The target is a DUF4351 domain-containing protein from Desulfuromonadaceae.

Target sequence: MKHLTRFGILRLQFLQSCKPELLQEMQHAGALEDHLVSSQRSAEWELDQLIFAGMEEEEAELFILNEYIMA

Starting nanobody, numbered sequentially along the chain: QVQLQESGGGLVQAGGSLRLSCAASGTDLSDNITGWYRQAPGKERELVAGIFFRGRIWYADSVKSRFTISRDNAKNTVYLQMNSLKPEDTAVYYCAANDPSPPRKSYWGQGTQVTVSS

This is the structural model for those sequences.
């Protein structure tokens, strides 16, 4: 099991709560871990870019949650 | 040399509209995180609208639904359509091109004044 950071954990929690059929499909295909790791890497990179462009950290985190994690 | 030039500011009554333009040279806006910022007297500069990678657009809550950011890549120009203006929107408006490539650099225009009278 690879280590998940905050966004990876949040992505997993979102799938468990809101998209259980998609979660099951990824588990069956053996693709869940790669999906979570990819999601957290993309989210962390985008967060850094939003902060660089001057978005306040709390606003940037909400944007990432809505656009990437809870999609 | 990177240059950004804002235009389209002015004096307008509350409820009115303005369209700001920012023409860039020396860099392609599509290679940058492009945004409109504003600074009112006595306040810090704030991002009001941005175009991020993959074309994702963000608006500050204070301007959401009233302002629309867009970019014309052929003209290397970014726009801010400002509708339903309020006195609280009075500020100097700046465009910026934020190059995320190391060493990370931001390029700014000189700003254009927007004044909304009640």

All structures and effects on binding described here are computed, not measured.

The first candidate is P100R+K105A, in CDR3. Binder Pro100 grazes target Gln49 and Phe52, and Lys105 grazes only the latter. The change is predicted to hurt binding severely. No reliable complex emerges, perhaps because the loop needs proline's rigidity or cannot accommodate arginine, though either replacement could be responsible.

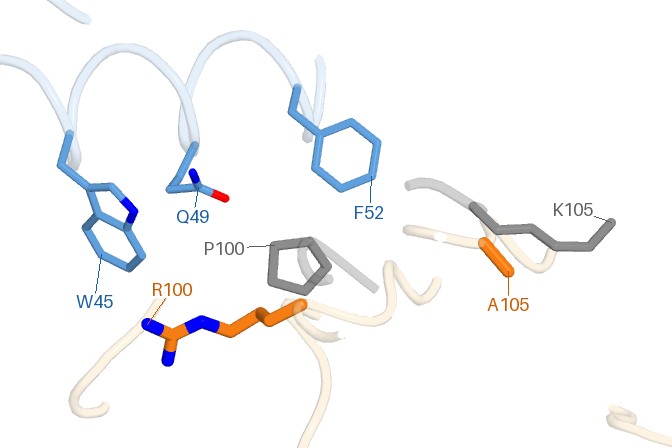
P100R+K105A overlaid on the earlier pose near target Trp45, Gln49 and Phe52, with old side chains gray, new ones orange and target residues blue. Throughout, dashed lines are the polar contacts of just the one model drawn; the text counts only contacts that most of the models share.

Next comes I33L+R104V. Ile33 in CDR1 rests against target Gln49 and Ala53, while Arg104 in CDR3 forms a salt bridge with target Asp48 and leans on target Phe52. The binder is now expected to bind far less readily. Its placement is uncertain, but valine cannot make that salt bridge, a plausible cost.

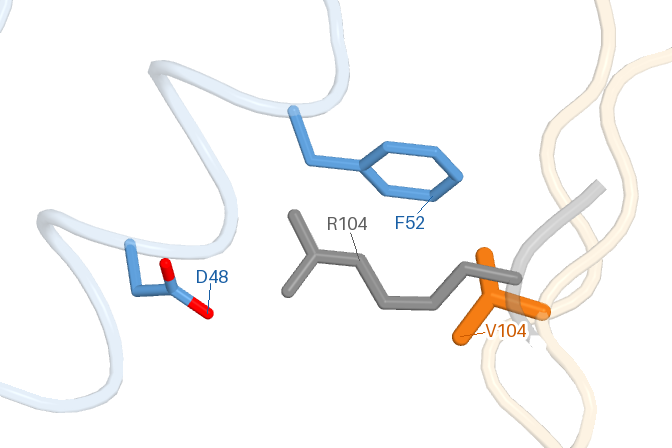
R104V overlaid on the earlier pose beside target Asp48 and Phe52.

I33L+N98H pairs the same CDR1 replacement with one at CDR3's Asn98, which contacts target Phe52 and Ala53. Versus the incumbent, this variant is predicted to be the stronger binder, and it is carried forward. Leu33 retains target Gln49, and His98 keeps both of asparagine's partners. Binder Pro100 gains target Trp45 and Arg104 hydrogen-bonds to target Gln49, while binder Phe52 loses target Ala53. Together, the replacements may seat CDR3 more snugly.

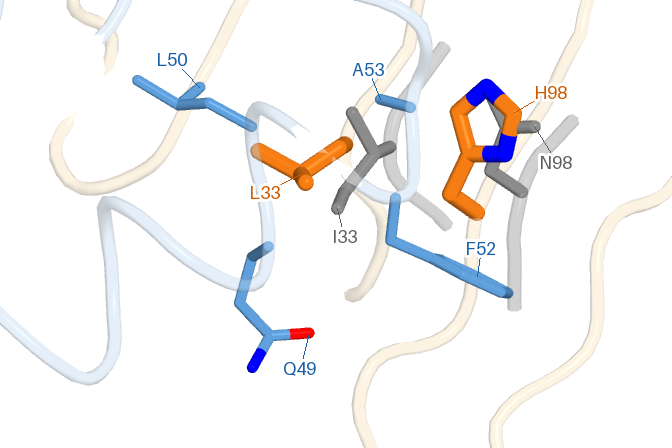
I33L+N98H with target Gln49, Leu50, Phe52 and Ala53.

L33Q+R56V alters Leu33, which touches target Gln49, and CDR2's Arg56, which lies against target Phe63 and pairs with target Glu67. The change greatly harms predicted binding. The variant has no dependable pose; a polar residue at 33 or a short, uncharged one at 56 may fit poorly.

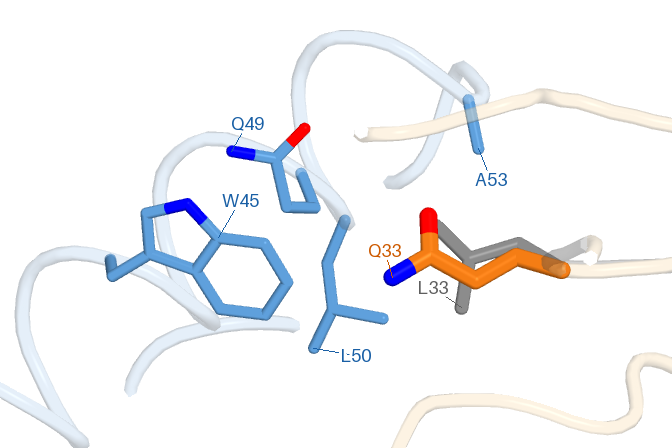
L33Q overlaid on the earlier pose near target Trp45, Gln49, Leu50 and Ala53.

F52D+F53L replaces two CDR2 rings. Binder Phe52 contacts target Leu50, Met55 and Phe63, and binder Phe53 contacts target Trp45, Glu46 and Gln49. The modelled binder now engages the target much less readily, with no trustworthy placement. Burying aspartate's charge in a hydrophobic patch is a likely penalty, although leucine may contribute.

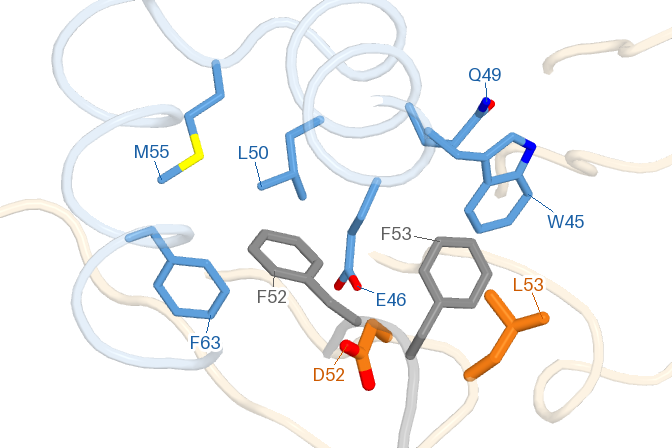
F52D+F53L overlaid on the earlier pose among target Trp45, Gln49, Leu50, Met55 and Phe63.

R54I+R56K changes both CDR2 arginines. Arg54 forms a salt bridge with target Glu46 and a hydrogen bond with target Tyr68, while Arg56 pairs with target Glu67. Against the incumbent, this is computed to be the weaker binder. Lys56 preserves its salt bridge, whereas Ile54 merely rests on target Tyr68, suggesting that the lost polar contacts at 54 matter.

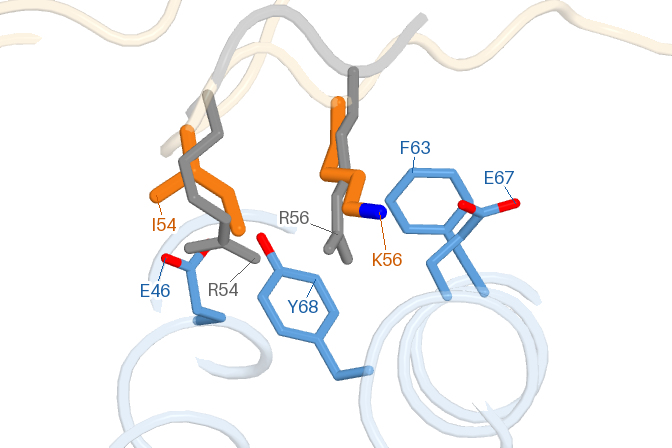
R54I+R56K with target Glu46, Phe63, Glu67 and Tyr68.

R54Y+I57F again replaces the partner of target Glu46, along with CDR2's Ile57, which only brushes target Phe63. The change is expected to hurt binding badly. The new contacts are uncertain, but tyrosine lacks arginine's charge, and two added rings could crowd the loop.

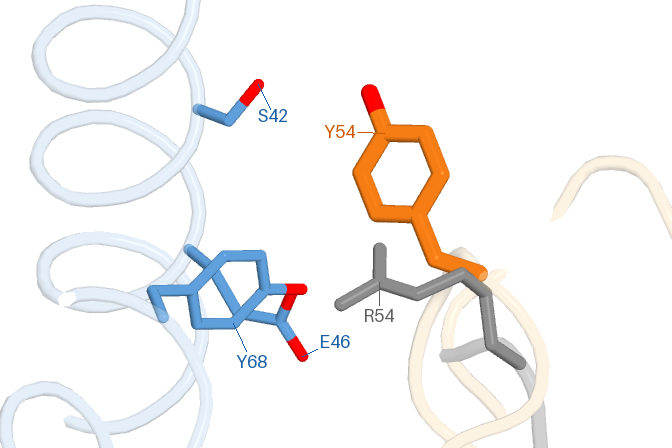
R54Y with target Ser42, Glu46 and Tyr68.

K105R alters a CDR3 lysine that hardly reaches target Phe52. The binder is predicted to bind about as before, so the incumbent stays. Arg105 is equally peripheral, and binder Arg54 loses its hydrogen bond to target Tyr68 at little apparent cost.

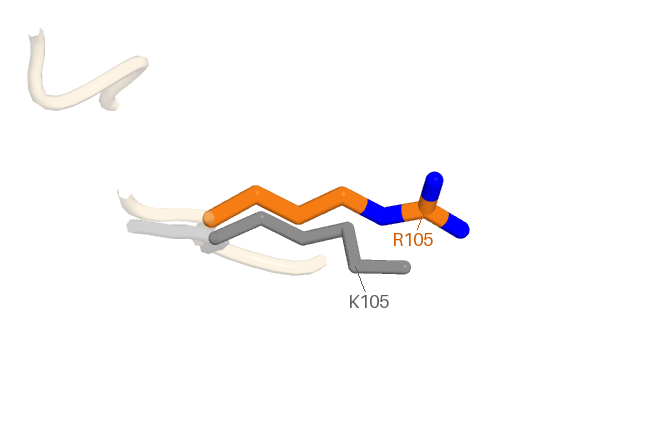
K105R, with no target residue near enough to draw.

In F53Y+S106T, the original Phe53 lies against target Trp45, Glu46 and Gln49, while CDR3's Ser106 skims target Phe52. Compared with the incumbent, the variant is modelled as the weaker binder. Tyr53 loses target Gln49, and binder Arg54 loses target Glu46 and Tyr68, although Arg56 picks up that glutamate. The added hydroxyl may shift CDR2 unfavorably, but its effect is not isolated.

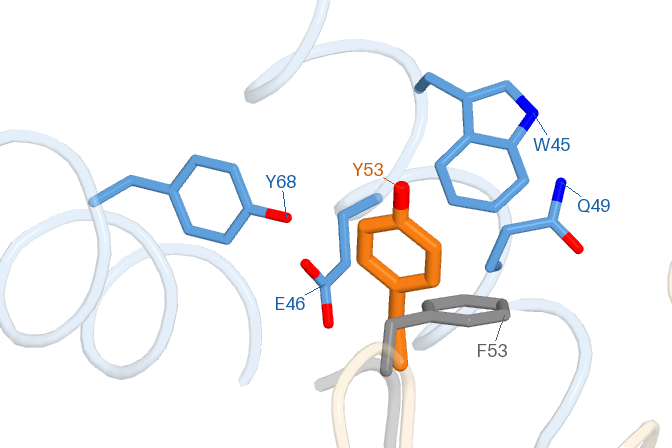
F53Y with target Trp45, Glu46, Gln49 and Tyr68.

K105Q removes the charge from the lysine bordering target Phe52. The change is roughly neutral for predicted binding and is not kept. Gln105 stays at the margin, while binder Arg54 trades packing against target Tyr68 for a salt bridge with target Glu67. Charge at 105 seems dispensable.

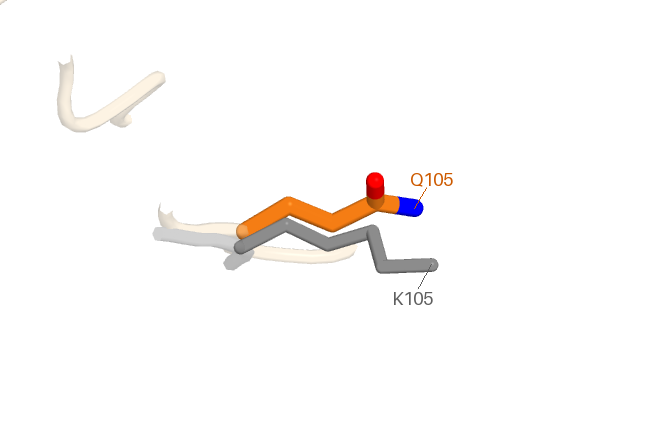
K105Q, with no target residue close enough to show.

H98Y exchanges the histidine lying against target Phe52 and Ala53. The binder is now expected to bind far less readily. No convincing pose is found, and since this replacement stands alone, it suggests that the site cannot accommodate the larger ring.

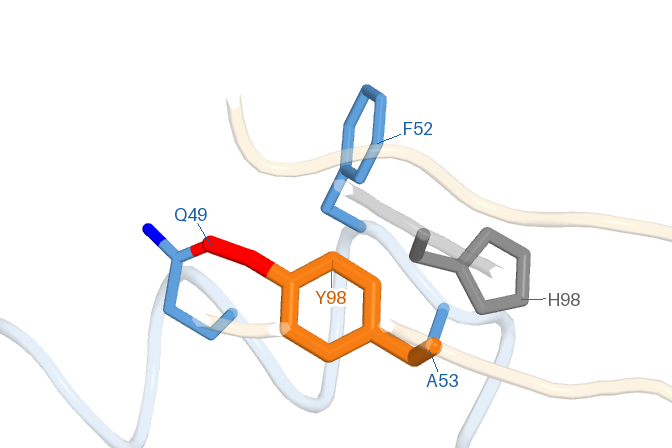
H98Y with target Gln49, Phe52 and Ala53.

F52L+P100L replaces binder Phe52, which meets target Leu50, Met55 and Phe63, and Pro100, which meets target Trp45 and Gln49. The variant is predicted to be the stronger binder and becomes the incumbent. Leu52 keeps target Leu50 and Phe63, and Leu100 contacts target Gln49 and Phe52. Binder Tyr37 and Phe53 gain packing on target Ala53 and Leu50, respectively. Binder Arg54 exchanges target Tyr68 for a salt bridge to Glu67, and Leu33 slips from target Gln49. The two new leucines may let the hydrophobic surfaces settle together better.

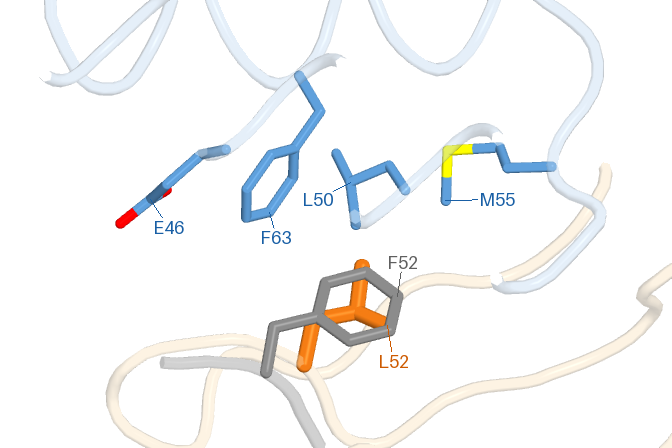
F52L with target Glu46, Leu50, Met55 and Phe63.

W58N+L100S changes CDR2's Trp58, which covers target Met55 and Glu59, and Leu100, beside target Gln49 and Phe52. The change sharply reduces computed binding. No reliable arrangement results, plausibly because small polar side chains cannot supply the same hydrophobic surface.

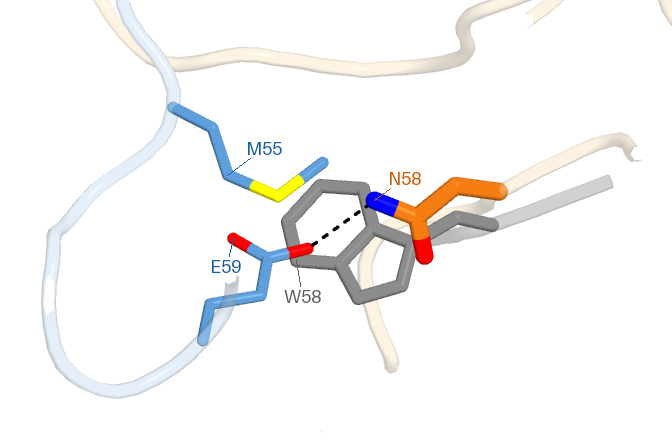
W58N with target Met55 and Glu59.

L52F+F53I restores a ring where Leu52 touches target Leu50 and Phe63, and removes the one touching target Trp45, Glu46, Gln49 and Leu50. The binder is now predicted to bind less readily. Binder Phe52 regains target Met55, and Leu33 and Trp58 add contacts, but Ile53 misses target Leu50 and Arg54 loses target Glu67. A phenyl ring may be more useful at 53 than at 52.

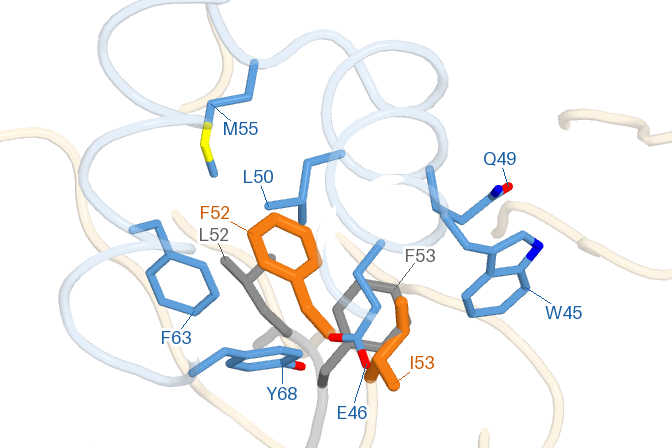
L52F+F53I with target Trp45, Glu46, Gln49, Leu50, Met55 and Phe63.

L33I+H98N returns two positions to their starting residues. Leu33 now only skirts target Gln49, Leu50 and Ala53, while His98 sits against that alanine. Versus the incumbent, this is expected to be much the weaker binder. It lacks a credible pose, which supports the value of Leu33 and His98 as a pair, though their sparse contacts do not explain so large a drop.

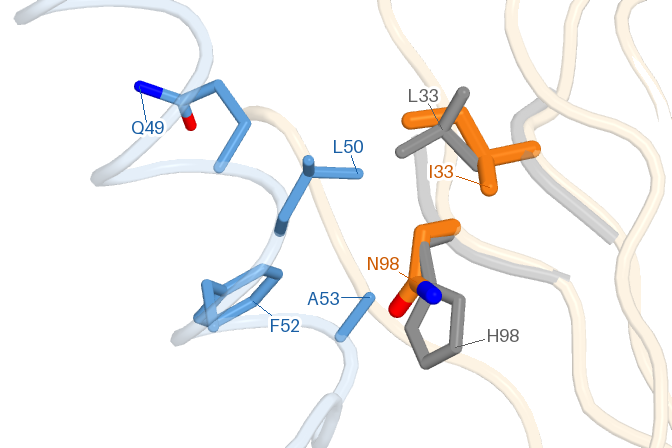
L33I+H98N overlaid on the earlier pose near target Gln49, Leu50, Phe52 and Ala53.

R56K, this time alone, replaces the arginine that contacts target Phe63 and bridges to target Glu67. The change is predicted to help binding and is kept. Lys56 retains target Phe63, binder Trp58 gains it, and Arg54 returns to target Tyr68. Both salt bridges to target Glu67 disappear, so better packing may outweigh them. This also points to R54I as the liability in R54I+R56K, although the background differed.

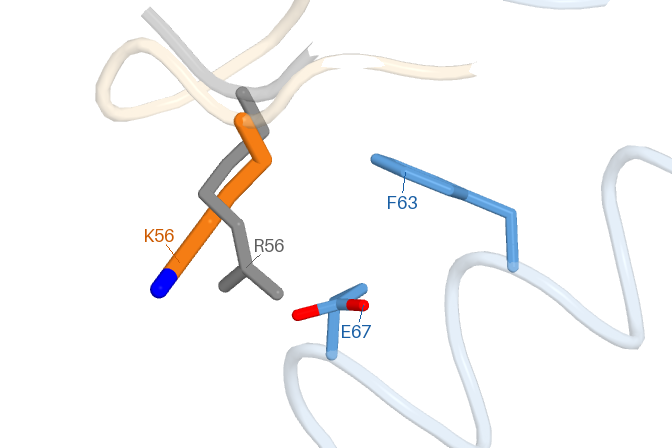
R56K with target Phe63 and Glu67.

The best design carries I33L+F52L+R56K+N98H+P100L. It is predicted to bind far better than the starting nanobody, with a confidently modelled interface.

Final sequence: QVQLQESGGGLVQAGGSLRLSCAASGTDLSDNLTGWYRQAPGKERELVAGILFRGKIWYADSVKSRFTISRDNAKNTVYLQMNSLKPEDTAVYYCAAHDLSPPRKSYWGQGTQVTVSS

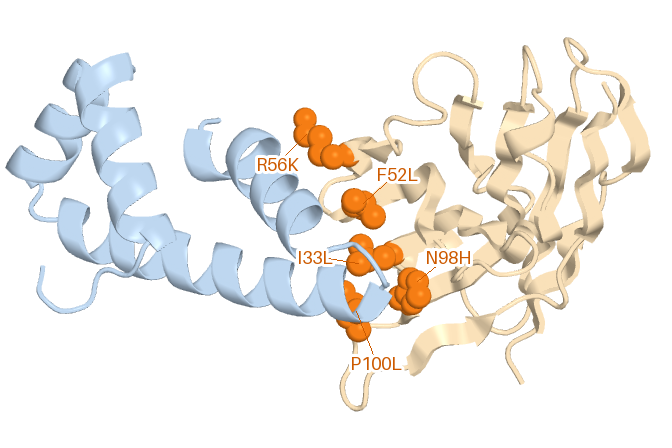
The final complex, with the target pale blue, the binder pale orange and side chains that differ from the start as orange spheres.

The predictions favor a binder that covers the target's helices with hydrophobic side chains. In CDR2, that means Leu52 against target Leu50 and Phe63, Phe53 across target Trp45, Glu46, Gln49 and Leu50, and Trp58 over target Met55, Glu59 and Phe63. Lysine is preferred to arginine at 56. In CDR3, Leu100 covers target Trp45, Gln49 and Phe52, and His98, favored together with Leu33, meets target Ala53. From the framework, Tyr37 hydrogen-bonds to that alanine's backbone and Leu47 touches target Met55.

The favored design also keeps Arg54 and Arg104 opposite target Glu46 and Asp48, whereas a salt bridge to target Glu67 and a charge at binder position 105 appear optional. The predictions argue against tyrosine at 98. Less certainly, because the replacements came in pairs, they discourage a charge at 52, departures from phenylalanine at 53, uncharged residues at 54 or 104, and small polar residues at 58 and 100.